Researcher: This site on a YceI family protein from Cytophagales mixes aromatic and aliphatic side chains with exposed backbone and charged groups. How does an antibody Fv cover the greasy parts while satisfying the polar groups it takes out of water?

The target sequence is: MTIIFNYLFTQTRDGFITRVPVRIQAGGLLEKGINLDTFNLNGVDLHQWMGKSLDVDIEGGIYSISGLADQ

The starting Fv is: VH: EVQLVQSGAEVKKPGESLKISCKGSGYNFTKYGIGWVRQMPGKGLEWMGDILPGPPLITYSEKFKVQVTISADKSISTAYLQWSSLKASDTAMYYCARNNDPSEKNFVLGLEYWGQGTLVTVSS VL: DIVMTQTPLSLSVTPGQPASISCRSSQSLLDGDGINALHWYLQKPGQSPQLLIYKGSNRESGVPDRFSGSGSGTDFTLKISRVEAEDVGVYYCSQTLEDPHTFGQGTKVEIK

Co-folded model of the target and the binder:
Amino acid sequence: MTIIFNYLFTQTRDGFITRVPVRIQAGGLLEKGINLDTFNLNGVDLHQWMGKSLDVDIEGGIYSISGLADQ
Amino acid sequence: EVQLVQSGAEVKKPGESLKISCKGSGYNFTKYGIGWVRQMPGKGLEWMGDILPGPPLITYSEKFKVQVTISADKSISTAYLQWSSLKASDTAMYYCARNNDPSEKNFVLGLEYWGQGTLVTVSS
Amino acid sequence: DIVMTQTPLSLSVTPGQPASISCRSSQSLLDGDGINALHWYLQKPGQSPQLLIYKGSNRESGVPDRFSGSGSGTDFTLKISRVEAEDVGVYYCSQTLEDPHTFGQGTKVEIK
């Protein structure tokens, strides 16, 4: 399914906070409320996803993000 | 036409429960988030949280997360705000508002269409 | 939390004259794409808030062109080029960059 970035993450001054439990591509589980200081997870720069629709699979309340949704 | 129609005014006593509703029409209900905003008498606006109904995906302001429950029933295109035990300090106007279109260019969250408000009065 | 500070808190305007409202945020509201997550609302007496300006400077559909938004980062301005009687109410700025989303205190605009 398609969910826009801004529902899954909120921005802080230094990075992002998860709004729900997520997995980014093949990465490990990021619980709700985890601060993602400026970093590149599995080759992903989250700044490039801001304001964009993501391809998401939801299972057991975990939002697994595979990348940008096709447009 | 996009419309958000809220349930009617409520007069309650402290300790009572309450669930107020916000029915969306004229758009695909599960595509758009709905935010809840409180306005205490004579005061400004306070964001309480939002819901994206499809999953659902619910986010609370820390100030409100233990005071209210946000939910939705997508089968009837309705979002809810509910209290298990009202306090006199809960007396306020409560608005629901729909987020802007997630397909817009350079999307950021915003509140585009607003319901008419539900006045909740809590007094002995 | 991002604090939104509006000035003035009250404004009395002669019909046909310009009005200007300032909104200052405690942090930059620019997102990673350079977009300002800043919005302006009007709440007319006895009514719900209505969106006027989104993303700093974009006028919502149906809003008269006498309303304009400007500014970036931490300092934003709403201008009304010629105030009309229907423009009376409380104006709020709001940020949606960071949770919790926050509003300014409001600016009450009246006709004198």

Modeller: Every structure and every effect on binding here comes from computation, with nothing measured. Numbering runs sequentially along each chain; H: and L: mark the antibody's heavy and light chains, and target residues have no prefix.

At the start, H:Leu52, H:Leu57 and H:Leu109 surround the helical Tyr7, which hydrogen-bonds to H:Asn99 and the backbone of H:Gly33. Arg19, in a loop, forms salt bridges with H:Asp50 and L:Asp99. The light chain also meets Thr10, Gln11 and Met50. Each mutant is compared with the reference, the best design so far.

Researcher: What does L:Asp33Glu do in CDR-L1?

Modeller: Predicted binding is about the same, so the reference stays. The aspartate grazes His47 and Met50, and the glutamate only Met50. Lengthening the side chain while keeping its charge appears to offer nothing useful.

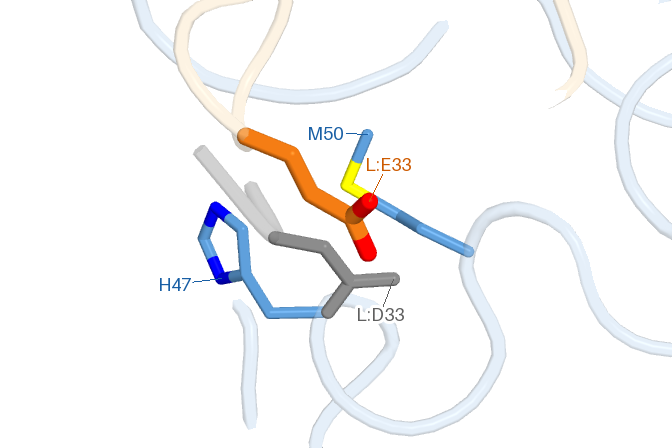
L:Asp33Glu, with the old side chain in gray, the new one in orange, and target residues His47 and Met50 in blue. Here and below, any dashes link polar atoms that lie close in one sampled model; the discussion ignores those that don't recur across predictions.

Researcher: And L:Asp99Trp, in CDR-L3?

Modeller: That mutant is a poorer predicted binder. The aspartate pairs with Arg19, rests against Thr10 and hydrogen-bonds to it through the backbone. Tryptophan lies against Tyr7 instead, and the pose shifts. H:Asp50 trades its Arg19 salt bridge for contact with Tyr7, and the backbone bonds from H:Gly33 to Tyr7 and H:Pro56 to Tyr63 disappear. Both lost charge and added bulk could contribute.

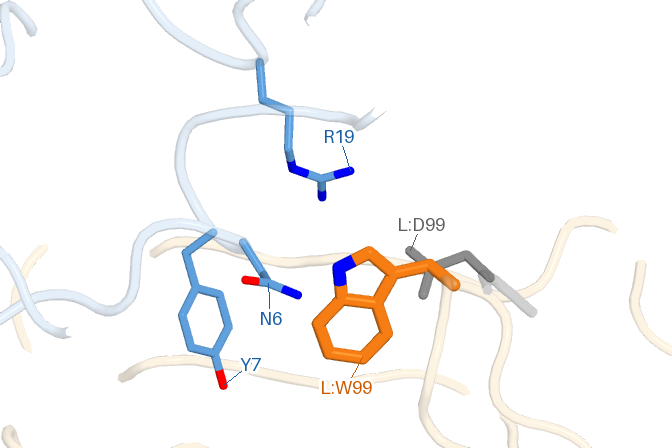
L:Asp99Trp near Asn6, Tyr7 and Arg19, with the old binder laid onto the new pose.

Researcher: Back in CDR-L1, how does L:Asp33Asn fare?

Modeller: It is a better predicted binder and becomes the reference. Where aspartate only brushes the target, asparagine hydrogen-bonds to the backbone of Met50. Its amide can donate a hydrogen bond, which neither charged aspartate nor glutamate can, and that probably explains the difference.

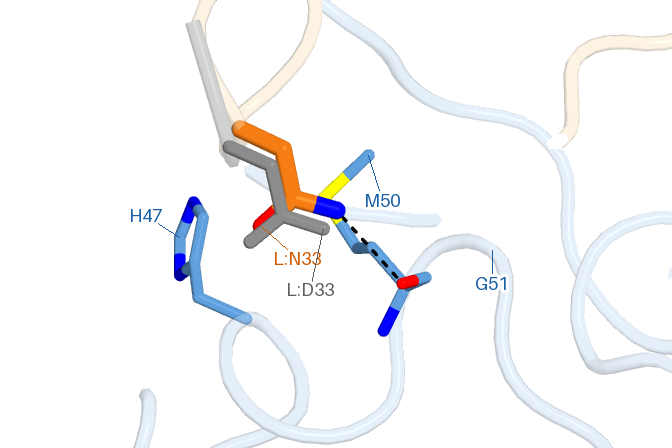
L:Asp33Asn beside His47, Met50 and Gly51.

Researcher: What about L:Glu98Gln in CDR-L3?

Modeller: This gives a better predicted binder, and the mutation is carried forward. Glutamate skims the stretch from Thr10 to Arg13, whereas glutamine hydrogen-bonds to the backbone of Gln11, in a strand. Here too, exposed backbone seems to suit an amide better than an acid of similar shape.

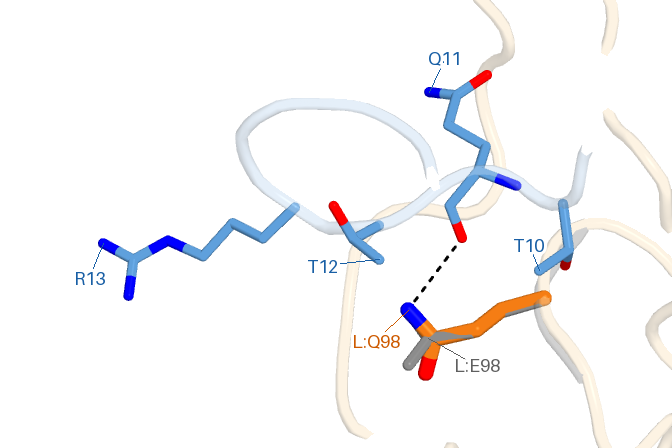
L:Glu98Gln alongside Thr10, Gln11, Thr12 and Arg13.

Researcher: Next door, what happens with L:Leu97Val?

Modeller: The mutant is a comparable predicted binder, and leucine stays. Both residues sit against Gln11 and share a backbone-to-backbone hydrogen bond with it, so the smaller hydrophobic side chain apparently suffices.

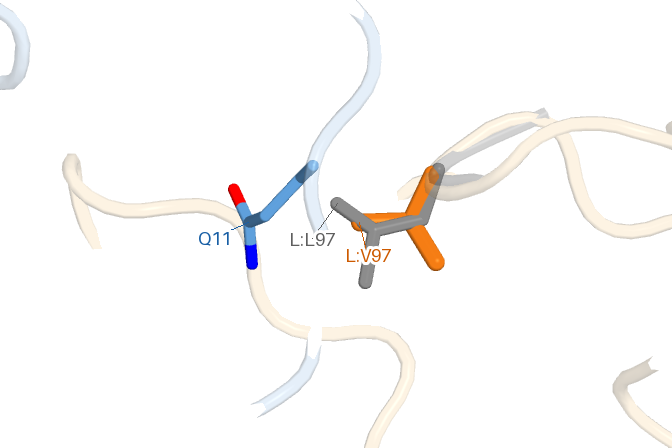
L:Leu97Val next to Gln11.

Researcher: How does H:Leu57Ile, in CDR-H2, compare?

Modeller: It makes a better predicted binder and joins the reference. Isoleucine keeps leucine's contacts with Tyr7, Val20 and Tyr63 and also reaches Ile3, although H:Leu52 loses touch with that residue. Branching closer to the backbone may fit this hydrophobic patch more snugly.

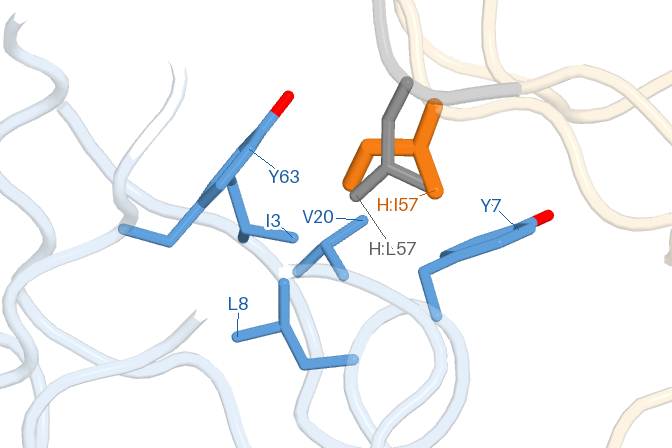
H:Leu57Ile among Ile3, Tyr7, Leu8, Val20 and Tyr63.

Researcher: And H:Val108Ser in CDR-H3?

Modeller: Predicted binding hardly moves, so valine remains. Either side chain only grazes Asn6. Neighbouring H:Phe107 gains backbone hydrogen bonds to Asn6 and Gly51 and contact with Tyr7, without evident benefit.

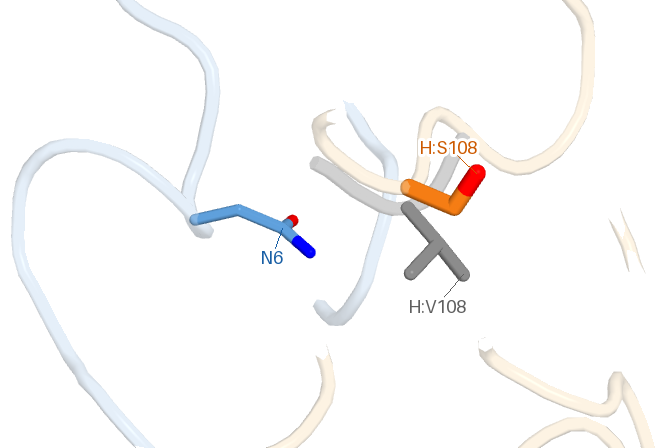
H:Val108Ser near Asn6.

Researcher: In the same loop, what does H:Asn99Trp do?

Modeller: The result is a far poorer predicted binder. Tryptophan presses against Tyr7 but gives up asparagine's hydrogen bond to it. The H:Leu109 contact with Asn6 and the L:Leu97 backbone bond to Gln11 also go, despite new bonds elsewhere. Tyr7 probably needs a small polar partner here, and a large ring may disturb the surrounding fit.

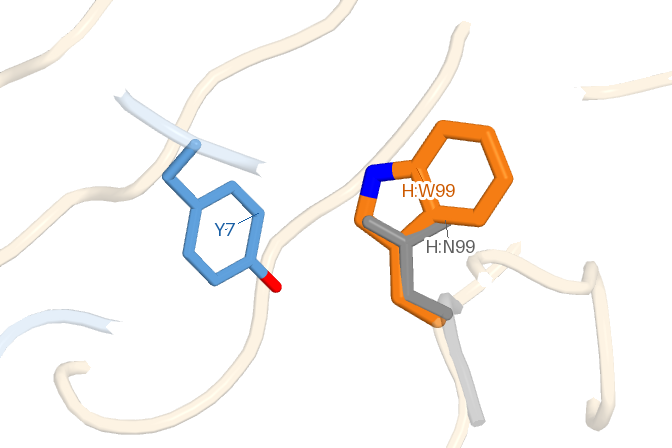
H:Asn99Trp beside Tyr7.

Researcher: What comes of L:Gly32Ser in CDR-L1?

Modeller: It is about level in predicted binding and is not kept. Glycine lies at the fringe of Gln11, His47 and Met50, while serine settles against His47 and Met50. There seems to be room for a small side chain, but little reward.

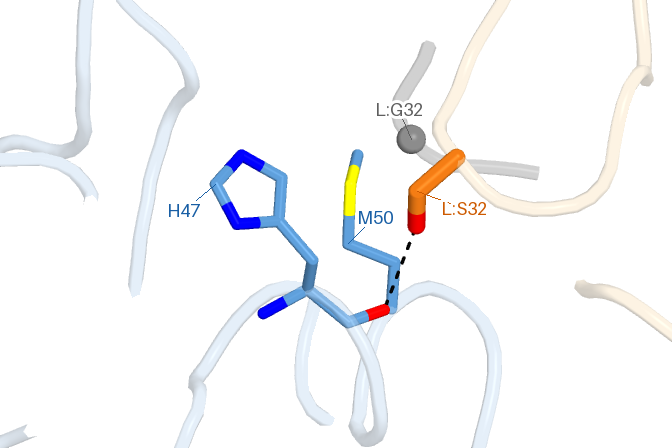
L:Gly32Ser with His47 and Met50.

Researcher: How about H:Thr59Lys in CDR-H2?

Modeller: That is a much poorer predicted binder. Both residues lie against Arg19, but lysine brings its own positive charge close to the arginine. Repulsion is the likely cause, though the L:Leu97 backbone bond to Gln11 is lost as well.

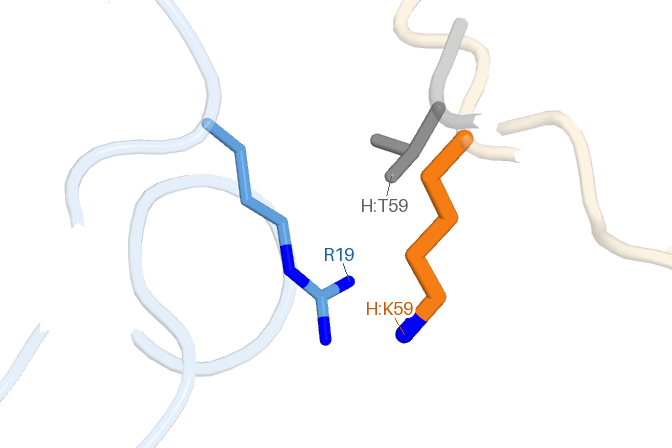
H:Thr59Lys next to Arg19.

Researcher: Returning to CDR-L3, what does L:Leu97Asp give?

Modeller: A poorer predicted binder. Aspartate makes only glancing contact with Thr10 and Gln11, losing leucine's packing and backbone bond with Gln11. Since valine preserves both, a nonpolar side chain may help hold this backbone against the target's strand.

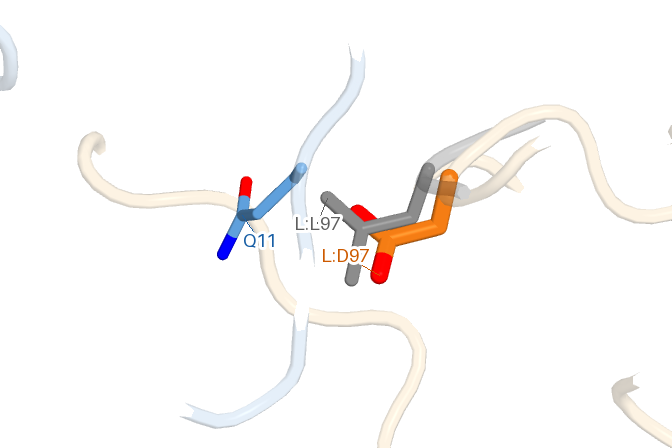
L:Leu97Asp near Gln11.

Researcher: And H:Leu52Thr in CDR-H2?

Modeller: This mutant is a far poorer predicted binder. Threonine still touches Tyr7, as leucine does, but H:Pro55 and H:Pro56 lose their hold on Tyr63, and H:Ile57 parts from Ile3. A new contact between H:Pro102 and Ile4 does not compensate. The larger, greasier leucine may support the seating of the whole loop.

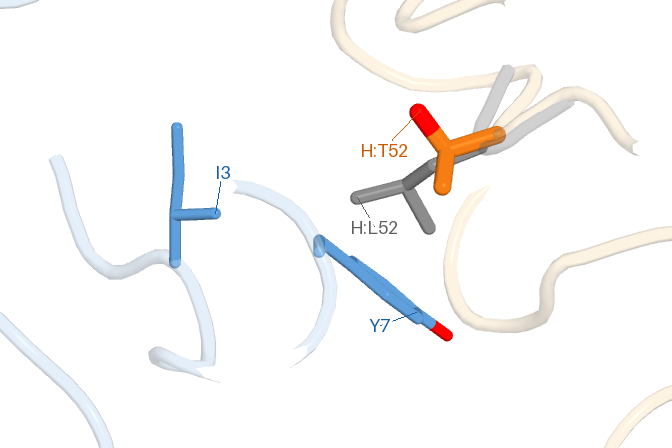
H:Leu52Thr with Ile3 and Tyr7.

Researcher: Further along that loop, what about H:Pro55Glu?

Modeller: It is neither a better nor a poorer predicted binder, so proline stays. Proline lies on the strand residues Ile58 and Tyr63, and glutamate on Met1, Ile3 and Tyr63. One set of contacts seems to substitute for the other.

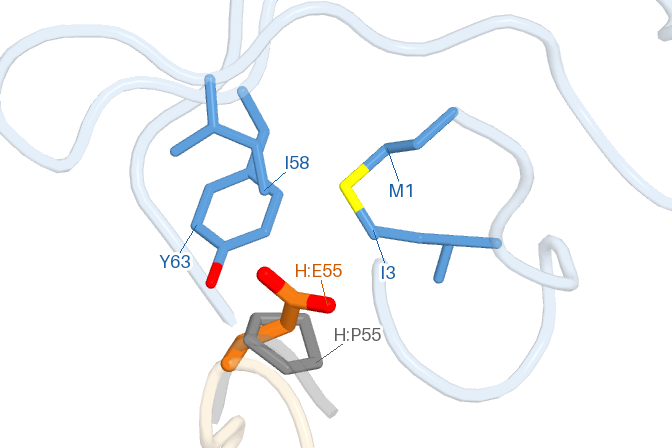
H:Pro55Glu among Met1, Ile3, Ile58 and Tyr63.

Researcher: What is the effect of L:Asp99Asn in CDR-L3?

Modeller: It yields a much poorer predicted binder. Asparagine still touches and hydrogen-bonds to Thr10, but the Arg19 salt bridge is gone, along with the L:Leu97 backbone bond to Gln11. Because asparagine is nearly aspartate's size, and tryptophan also loses the bridge, the charge probably matters most. The contacts do not clearly explain why asparagine costs more than tryptophan.

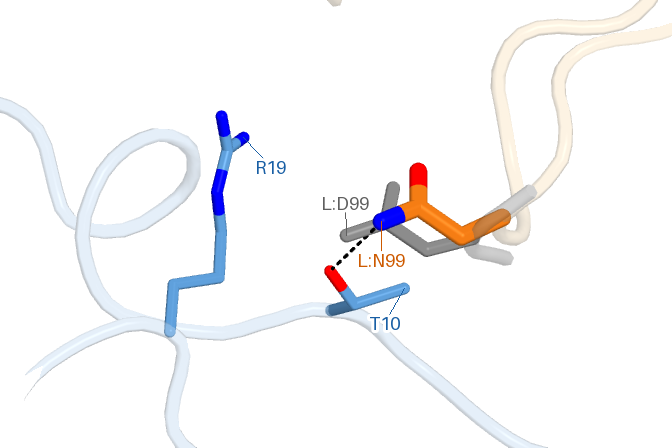
L:Asp99Asn beside Thr10 and Arg19.

Researcher: And H:Pro56Asn in CDR-H2?

Modeller: Predicted binding is essentially unchanged, and the reference stands. Either residue hydrogen-bonds to Tyr63 through its backbone, which may explain the tolerance. Adjacent H:Pro55 exchanges its packing on Ile58 and Tyr63 for contact with Ile3 and a backbone bond to Tyr63.

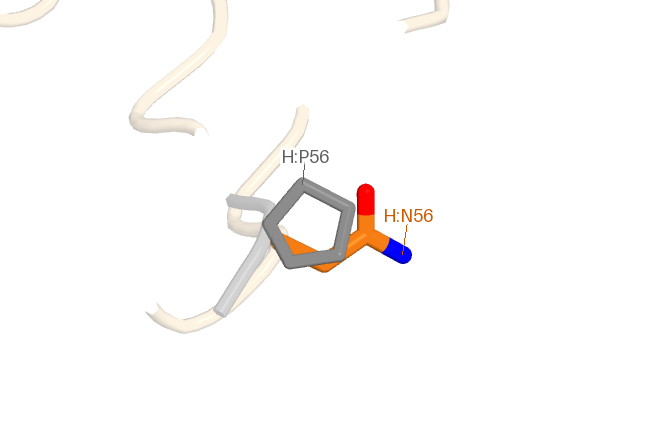
H:Pro56Asn, with no target residue close enough to be drawn.

Researcher: Which design is best overall?

Modeller: The one combining L:Asp33Asn, L:Glu98Gln and H:Leu57Ile. It is a far better predicted binder than the start, and its interface is modelled with confidence.

Its sequence is: VH: EVQLVQSGAEVKKPGESLKISCKGSGYNFTKYGIGWVRQMPGKGLEWMGDILPGPPIITYSEKFKVQVTISADKSISTAYLQWSSLKASDTAMYYCARNNDPSEKNFVLGLEYWGQGTLVTVSS VL: DIVMTQTPLSLSVTPGQPASISCRSSQSLLDGNGINALHWYLQKPGQSPQLLIYKGSNRESGVPDRFSGSGSGTDFTLKISRVEAEDVGVYYCSQTLQDPHTFGQGTKVEIK

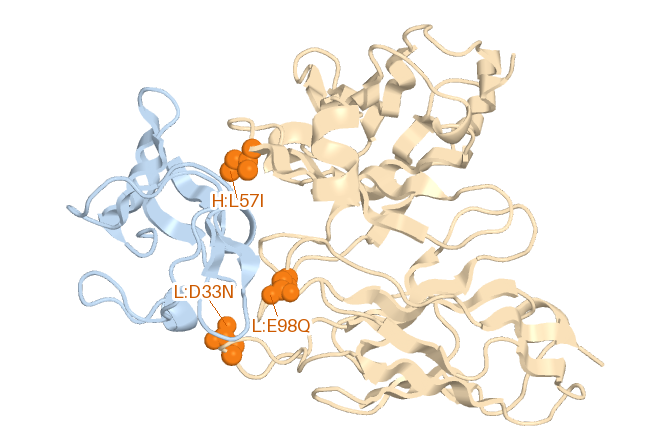
The whole final complex, with the target in pale blue, the binder in pale orange, and the side chains that differ from the start as orange spheres.

Researcher: So what does this target want from a binder?

Modeller: The predictions favor hydrophobic cover around Tyr7, with leucine at H:52 and isoleucine at H:57, plus a small hydrogen-bonding partner, asparagine, at H:99. H:Phe107 and H:Leu109 extend that cover in the model, though no mutant tests them. At Arg19 they favor negative charge, particularly L:Asp99, with H:Asp50 alongside. The backbones of Met50 and Gln11 are best met by neutral amides at L:33 and L:98, with leucine or valine at L:97.

Positions L:32, H:55, H:56 and H:108 tolerate the substitutions tried, without gain. The predictions argue against a positive charge at H:59, a bulky ring at H:99, a small polar residue at H:52, an acid at L:97, and removing the acid at L:99.